# Side-chain changes in a nanobody against a MYB family protein

The target was a putative MYB transcription factor family protein from a seed plant, possibly just one domain of it.

Target sequence: MVRPPCCDRLNVKRGLWTAEEDAKMLAHVSKHGTGNWTAVPKKAGLQRCGKSCRLRWTNYLRPDLKHDSFTPKKRK

Starting nanobody (VHH), 121 residues: QVQLQESGGGLVQPGGSLRLSCAASGRTSGISLMSWFRQAPGKEREFVAVADWEEGKAFYADSVQGRFTVSRDDAKNTVYLQMNSLKPEDTAVYYCAILKREGGDYVRKYWGQGTQVTVSA

This is the structural model for those sequences.
């Protein structure tokens, strides 16, 4: 069996991200930052490719730090 | 909609302990992660701790590892942060946050209002 491309590999988990995977990402980024996504799977103990890790962080996990407040959006 | 309310902050001497609580109310089904962040004056909000809601496996920032513990009381929908051996650099507003599943890969983040922790001699 020939290995597939990065996110399509047999050794790389596919499907929905679990709570544990999300927790590992949060912990990893707090410790190492976001500078090297290709190293993230190994360092964070994830069976995902680097691109999947980057997209998960960027689209769902990062704290909303560009704002000055974390209040709900409902009123203001 | 989920509302989070932190409590248990206060003024404590170095070496002291505090336990923060974060009560979740509203539509709390589907919570996947519980976490704590903190923000000191003039600094960006930083990660403190996170745990898997169901299995409770927890991860901590290096600066608090071994001193802080996350736990949960399922019956009360409440998350705790036990903070031991507190240091002046732990001074910050502490925020709890949860991730709630919204279908597929989508999650939504909810934040509490924050509780002040001050560690001063």
């Amino acid at each position: 069996m020939v290995r597939p491309p990065c996110c399509d590999r047999l050794n790389v988990k596919r499907g929905l991200w679990t709570a544990e995977e999300d927790a590992k990402m949060l912990a990893h980024v707090s410790k190492h930052g976001t500078g090297n996504w290709t190293a993230v799977p190994k360092k964070a103990g994830l069976q995902r490719c680097g691109k999947s890790c980057r997209l998960r962080w960027t689209n769902y996990l990062r704290p909303d730090l560009k704002h000055d407040s974390f209040t709900p959006k409902k009123r203001k | 909609q989920v509302q989070l309310q932190e409590s248990g902050g206060g003024l404590v001497q170095p070496g002291g302990s505090l336990r923060l609580s974060c009560a979740a109310s509203g539509r709390t089904s589907g919570i996947s992660l519980m976490s704590w962040f903190r923000q000191a004056p003039g600094k960006e909000r930083e990660f403190v701790a996170v745990a898997d809601w169901e299995e409770g496996k927890a991860f901590y920032a290096d600066s608090v590892q071994g001193r802080f513990t996350v736990s949960r009381d399922d019956a009360k929908n409440t998350v705790y942060l036990q903070m031991n051996s507190l240091k002046p650099e732990d001074t910050a507003v502490y925020y709890c946050a949860i991730l709630k599943r919204e279908g597929g890969d989508y999650v939504r983040k909810y934040w509490g209002q924050g509780t002040q922790v001050t560690v001063s001699a």

The site combined a helical surface, including target Ala19, Ala23, Leu26, Ala27 and Tyr60, with loop residues such as Leu16 and Pro63. Numbering is sequential along each chain rather than by an antibody scheme.

Nothing was measured: all structures and binding effects here are computational predictions. Each mutant was compared with the parent, meaning the best design up to that point.

## Glutamate 102 to phenylalanine

The glutamate 102 to phenylalanine mutant showed unchanged predicted binding. Neither side chain at this CDR3 position held a steady contact with the target. Binder Arg108 picked up packing against target Phe70, without evident benefit.

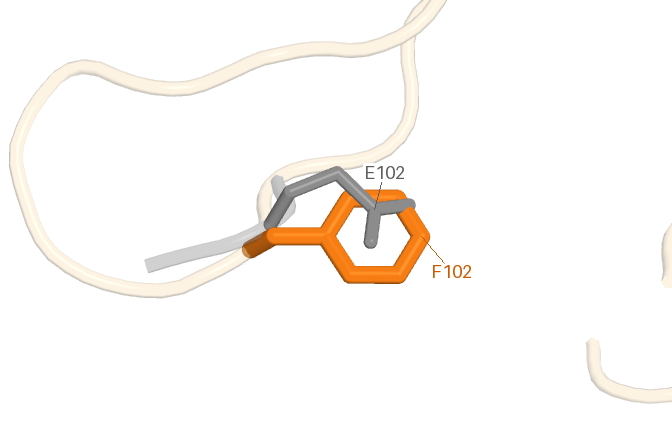
Glutamate 102 to phenylalanine, with no target residue close enough to draw; close-ups show old side chains in gray, new ones in orange and target residues in blue. These views use one predicted model apiece and draw its polar contacts as dashes; only those that persist from model to model count as bonds in the text.

## Tyrosine 106 to glycine

Changing tyrosine 106 to glycine yielded a predicted binder equivalent to the parent. The CDR3 tyrosine had packed against target Tyr60, which glycine only grazed, so this aromatic contact appeared dispensable.

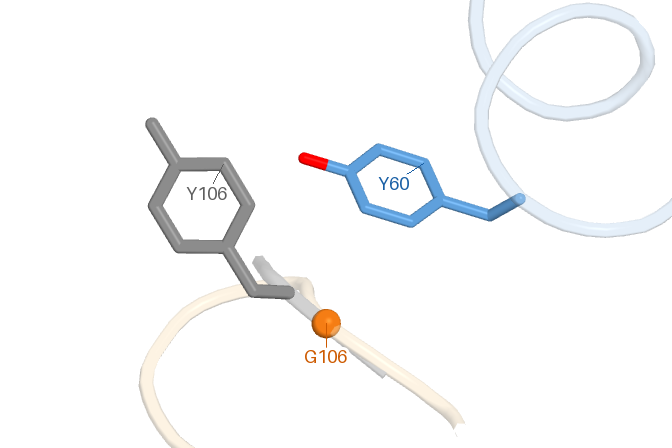
Tyrosine 106 to glycine, with target Tyr60.

## Aspartate 52 to asparagine

Modelled binding after changing aspartate 52 to asparagine was on par with the parent's. Both CDR2 residues just brushed target Ala19 and Glu20. Binder Lys57 lost its salt bridge to Glu20, and binder Asp62 its packing against target Lys31. Removing a negative charge near Glu20 brought no net gain.

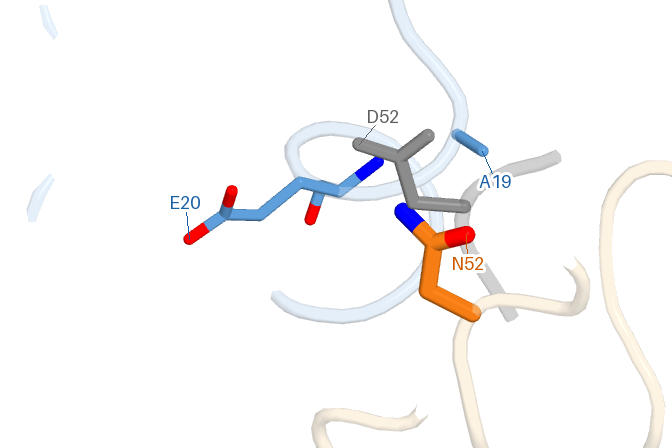
Aspartate 52 to asparagine, with target Ala19 and Glu20.

## Arginine 101 to glutamate

The arginine 101 to glutamate mutant showed poorer predicted binding. The CDR3 arginine had only skimmed target Ala19, and the mutant could not be placed reliably. Reversing the charge may have been unfavorable near the target's acidic Glu20 and Asp22, though no contact established that.

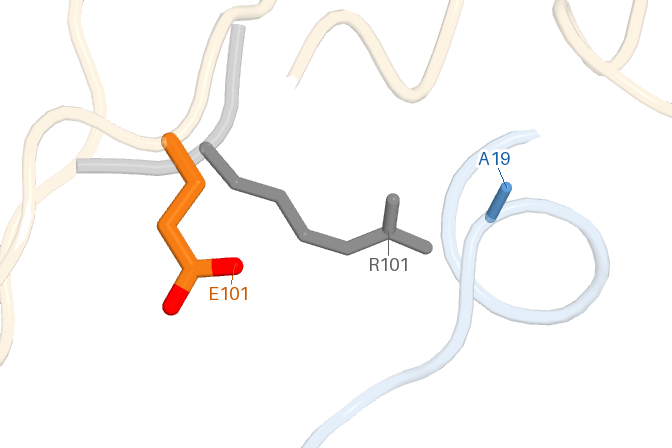
Arginine 101 to glutamate, laid onto the parent's pose, with target Ala19.

## Leucine 33 to asparagine

Changing leucine 33 to asparagine in CDR1 gave about the same computed binding. Leucine had packed against target Ala19, Asp22 and Ala23, whereas asparagine hydrogen-bonded to Asp22, and the pose shifted. Binder Phe47 left target Ala27 and Ser30, and the Lys57 salt bridge broke. Meanwhile, binder Phe59 reached target Ala19 and Glu20, and binder Arg45 met target Pro63. The gains and losses apparently balanced.

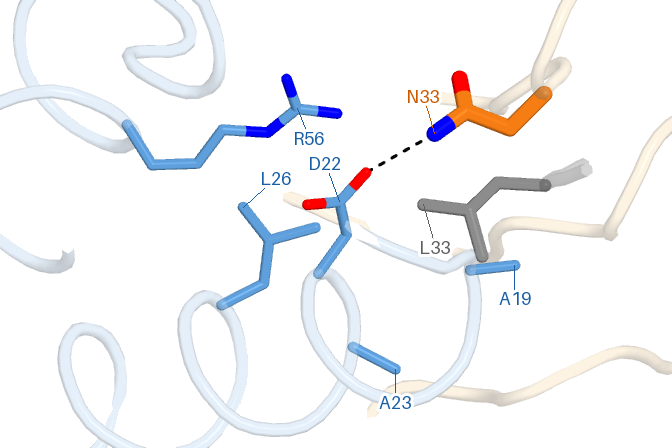
Leucine 33 to asparagine, with target Ala19, Asp22, Ala23, Leu26 and Arg56.

## Aspartate 105 to glycine

Predicted binding after changing aspartate 105 to glycine matched the parent's. This CDR3 aspartate had packed on target Leu16, hydrogen-bonded to the Trp17 backbone, and held Arg56 through a salt bridge and a backbone hydrogen bond. Glycine merely brushed target Tyr60, while binder Tyr106 moved from Tyr60 to target Pro72. The loop may have compensated by rearranging; a well-connected residue is not necessarily essential.

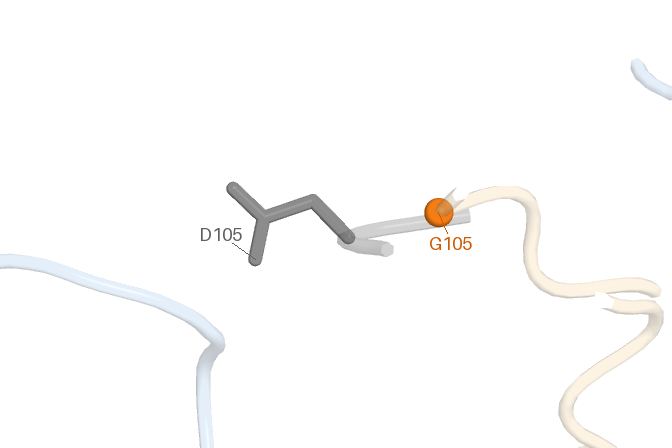
Aspartate 105 to glycine, with the parent laid onto the new pose and no target residue close enough to draw.

## Phenylalanine 59 to tyrosine

The phenylalanine 59 to tyrosine mutant showed essentially unaltered predicted binding. Both rings at this CDR2 position lay against target Ala23, Lys24 and Ala27, and the hydroxyl added no hydrogen bond to the target.

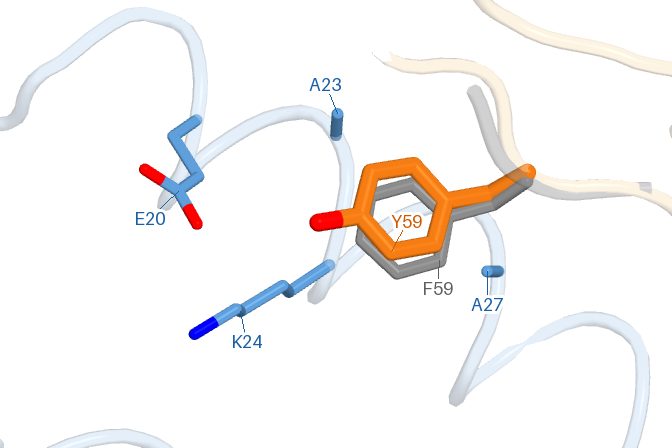
Phenylalanine 59 to tyrosine, with target Glu20, Ala23, Lys24 and Ala27.

## Lysine 109 to arginine

Changing lysine 109 to arginine yielded a binder predicted to be tighter, and it became the parent. This CDR3 residue kept its hydrogen bonds to the backbone of target Leu61 and Arg62, and its own backbone gained one to target His67. Arginine's guanidinium group offers several donors to backbone carbonyls, which may have seated it better against this loop.

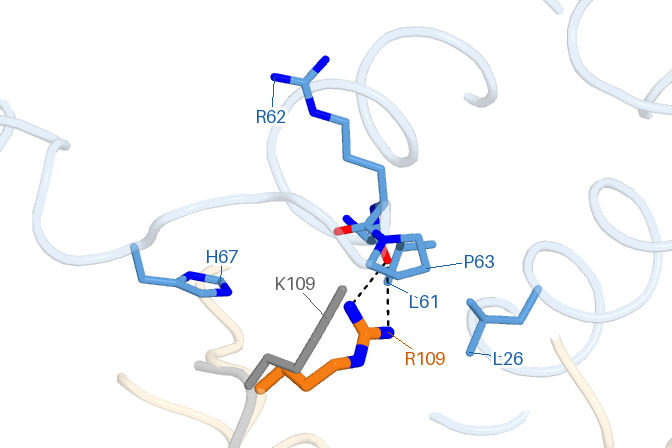
Lysine 109 to arginine, with the parent laid onto the new pose, showing target Leu26, Leu61, Arg62, Pro63 and His67.

## Leucine 33 to tyrosine

Modelled binding after changing leucine 33 to tyrosine was far worse than the parent's, and no trustworthy pose emerged. Leucine had fitted against target Ala19, Asp22 and Ala23. Since the smaller asparagine had been tolerated, the ring was probably too bulky for this spot on the helix.

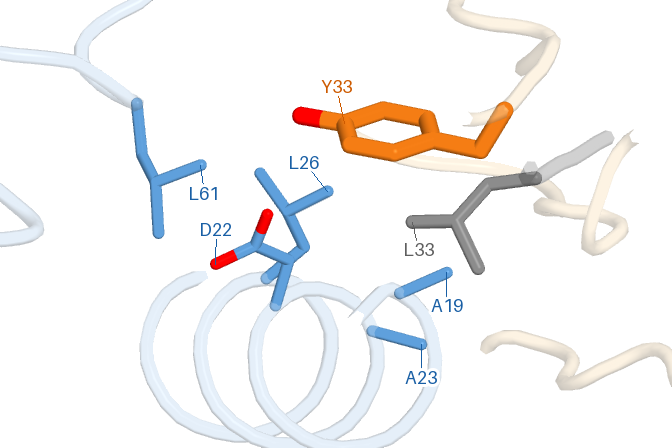
Leucine 33 to tyrosine, with target Ala19, Asp22, Ala23, Leu26 and Leu61.

## Lysine 57 to leucine

The lysine 57 to leucine mutant showed much poorer predicted binding, and its placement was uncertain. The CDR2 lysine had formed a salt bridge with target Glu20, but that bridge had vanished harmlessly in both asparagine mutants. The cost may instead have come from replacing a positive charge with a hydrophobic group beside an acidic patch.

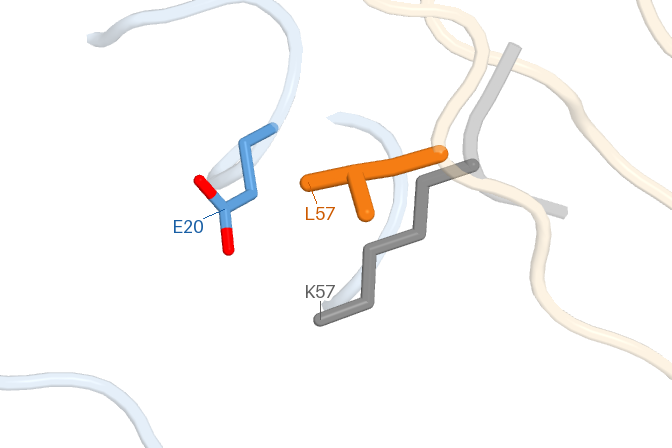
Lysine 57 to leucine, with target Glu20.

## Arginine 101 to serine

Changing arginine 101 to serine yielded a far looser binder in the prediction. Neither residue touched the target consistently, so contacts did not explain the drop. As glutamate had also hurt, arginine perhaps supported the CDR3 conformation or supplied useful charge at a distance.

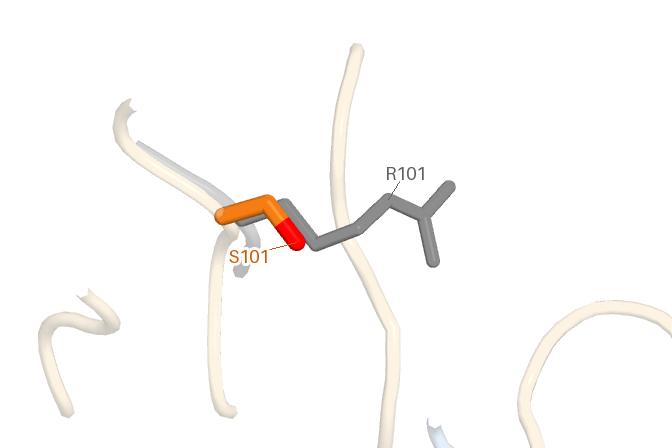
Arginine 101 to serine, with no target residue close enough to draw.

## Arginine 109 to serine

Computed binding after changing arginine 109 to serine was worse than the parent's. The backbone hydrogen bond to target His67 survived, but those to Leu61 and Arg62 disappeared, presumably because serine was too short. New packing of binder Leu99 against target Asp22 did not make up the difference.

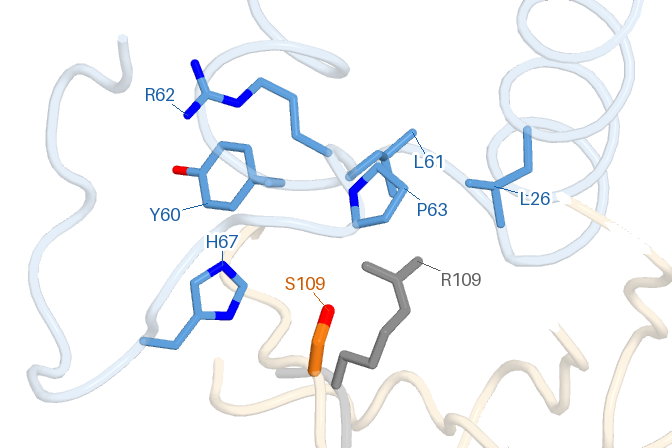
Arginine 109 to serine, with target Leu26, Tyr60, Leu61, Arg62, Pro63 and His67.

## Aspartate 52 to proline

The aspartate 52 to proline mutant showed better predicted binding and became the parent, keeping Arg109. Proline lightly touched target Ala23 as well as Ala19 and Glu20. Binder framework residues Phe37 and Phe47 both gained packing on target Leu26, while Lys57 lost its salt bridge. Asparagine had removed the same charge without benefit, so proline's rigidity or nonpolar ring probably helped settle the binder against the helix.

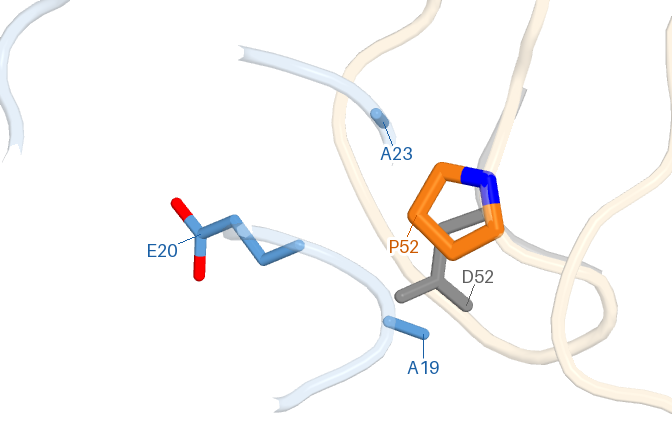
Aspartate 52 to proline, with target Ala19, Glu20 and Ala23.

## Valine 50 to phenylalanine

Changing valine 50 to phenylalanine in CDR2 yielded a binder predicted to be much looser. Valine had packed on target Ala23 and Leu26, whereas the ring sat on Leu26 and Ala27. Binder Phe37 and Phe47 lost Leu26, and binder Leu33 lost target Ala19, suggesting that the extra bulk crowded out neighboring contacts.

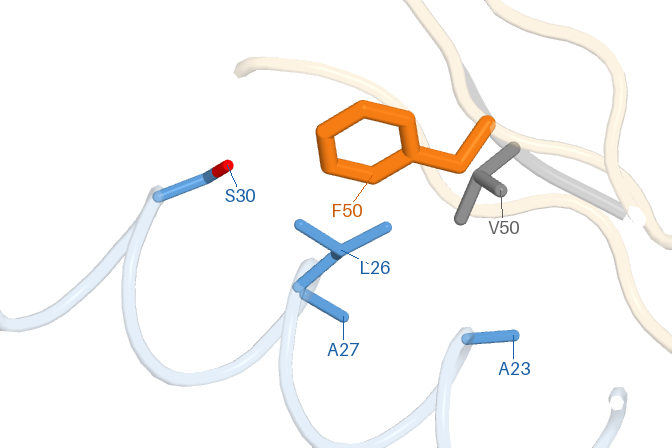
Valine 50 to phenylalanine, with target Ala23, Leu26, Ala27 and Ser30.

## Arginine 108 to aspartate

Predicted binding after changing arginine 108 to aspartate fell below the parent's. The CDR3 arginine had packed against target His67, while aspartate made only glancing contact with His67 and Lys74. The shorter side chain likely gave up useful packing, although the charge reversal could also have mattered.

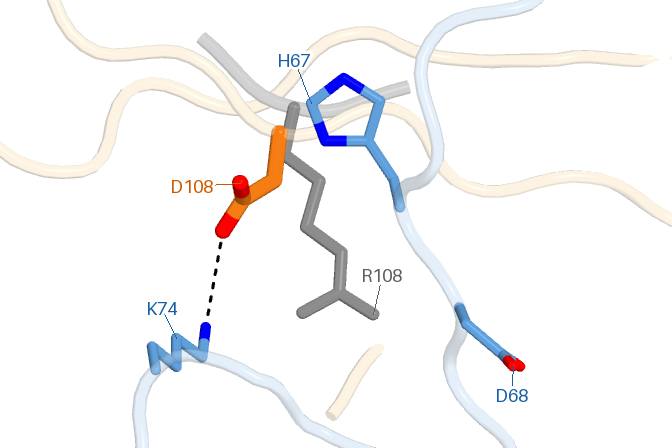
Arginine 108 to aspartate, with target His67, Asp68 and Lys74.

## Arginine 109 to valine

The arginine 109 to valine mutant showed weaker modelled binding. Arginine's hydrogen bonds to target Leu61 and His67 gave way to a backbone bond with Asp64 and packing on Asp64 and Leu65. Binder Asp105 gained target Tyr60 and binder Trp111 gained Leu65, but Phe37 and Trp111 lost target Pro63, and Arg108 lost His67. Like serine, valine apparently could not replace a long hydrogen-bond donor.

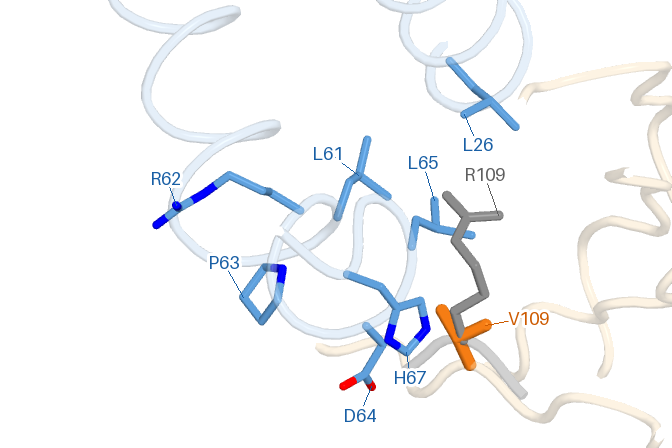
Arginine 109 to valine, with target Leu26, Leu61, Arg62, Pro63, Asp64, Leu65 and His67.

## The resulting design

The best design carried two changes, lysine 109 to arginine and aspartate 52 to proline. It was predicted to bind far better than the starting nanobody, with moderate confidence in the modelled interface.

Final sequence: QVQLQESGGGLVQPGGSLRLSCAASGRTSGISLMSWFRQAPGKEREFVAVAPWEEGKAFYADSVQGRFTVSRDDAKNTVYLQMNSLKPEDTAVYYCAILKREGGDYVRRYWGQGTQVTVSA

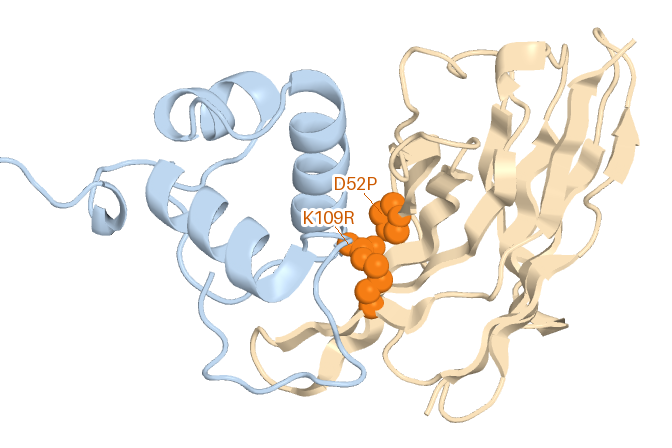
The final complex, with the target pale blue, the binder pale orange and the changed side chains as orange spheres.

## What this target wants from a binder

The predictions favored close, uncrowded packing along the target helix from Ala19 to Ser30. On the binder, that meant modest side chains at 33 and 50, proline at 52, phenylalanines at 37 and 47 against target Leu26, and either phenylalanine or tyrosine at 59.

At the target loop, they favored binder Arg109 reaching the Leu61 backbone, Arg108 against His67, and Phe37 and Trp111 against Pro63. Binder Lys57 and Arg101 seemed worth keeping even without steady contacts, while positions 102, 105 and 106 each tolerated the one change tried.

The changes to avoid, by these predictions, were aromatic rings at 33 or 50, short side chains at 109, and loss of the basic residues at 57, 101 or 108.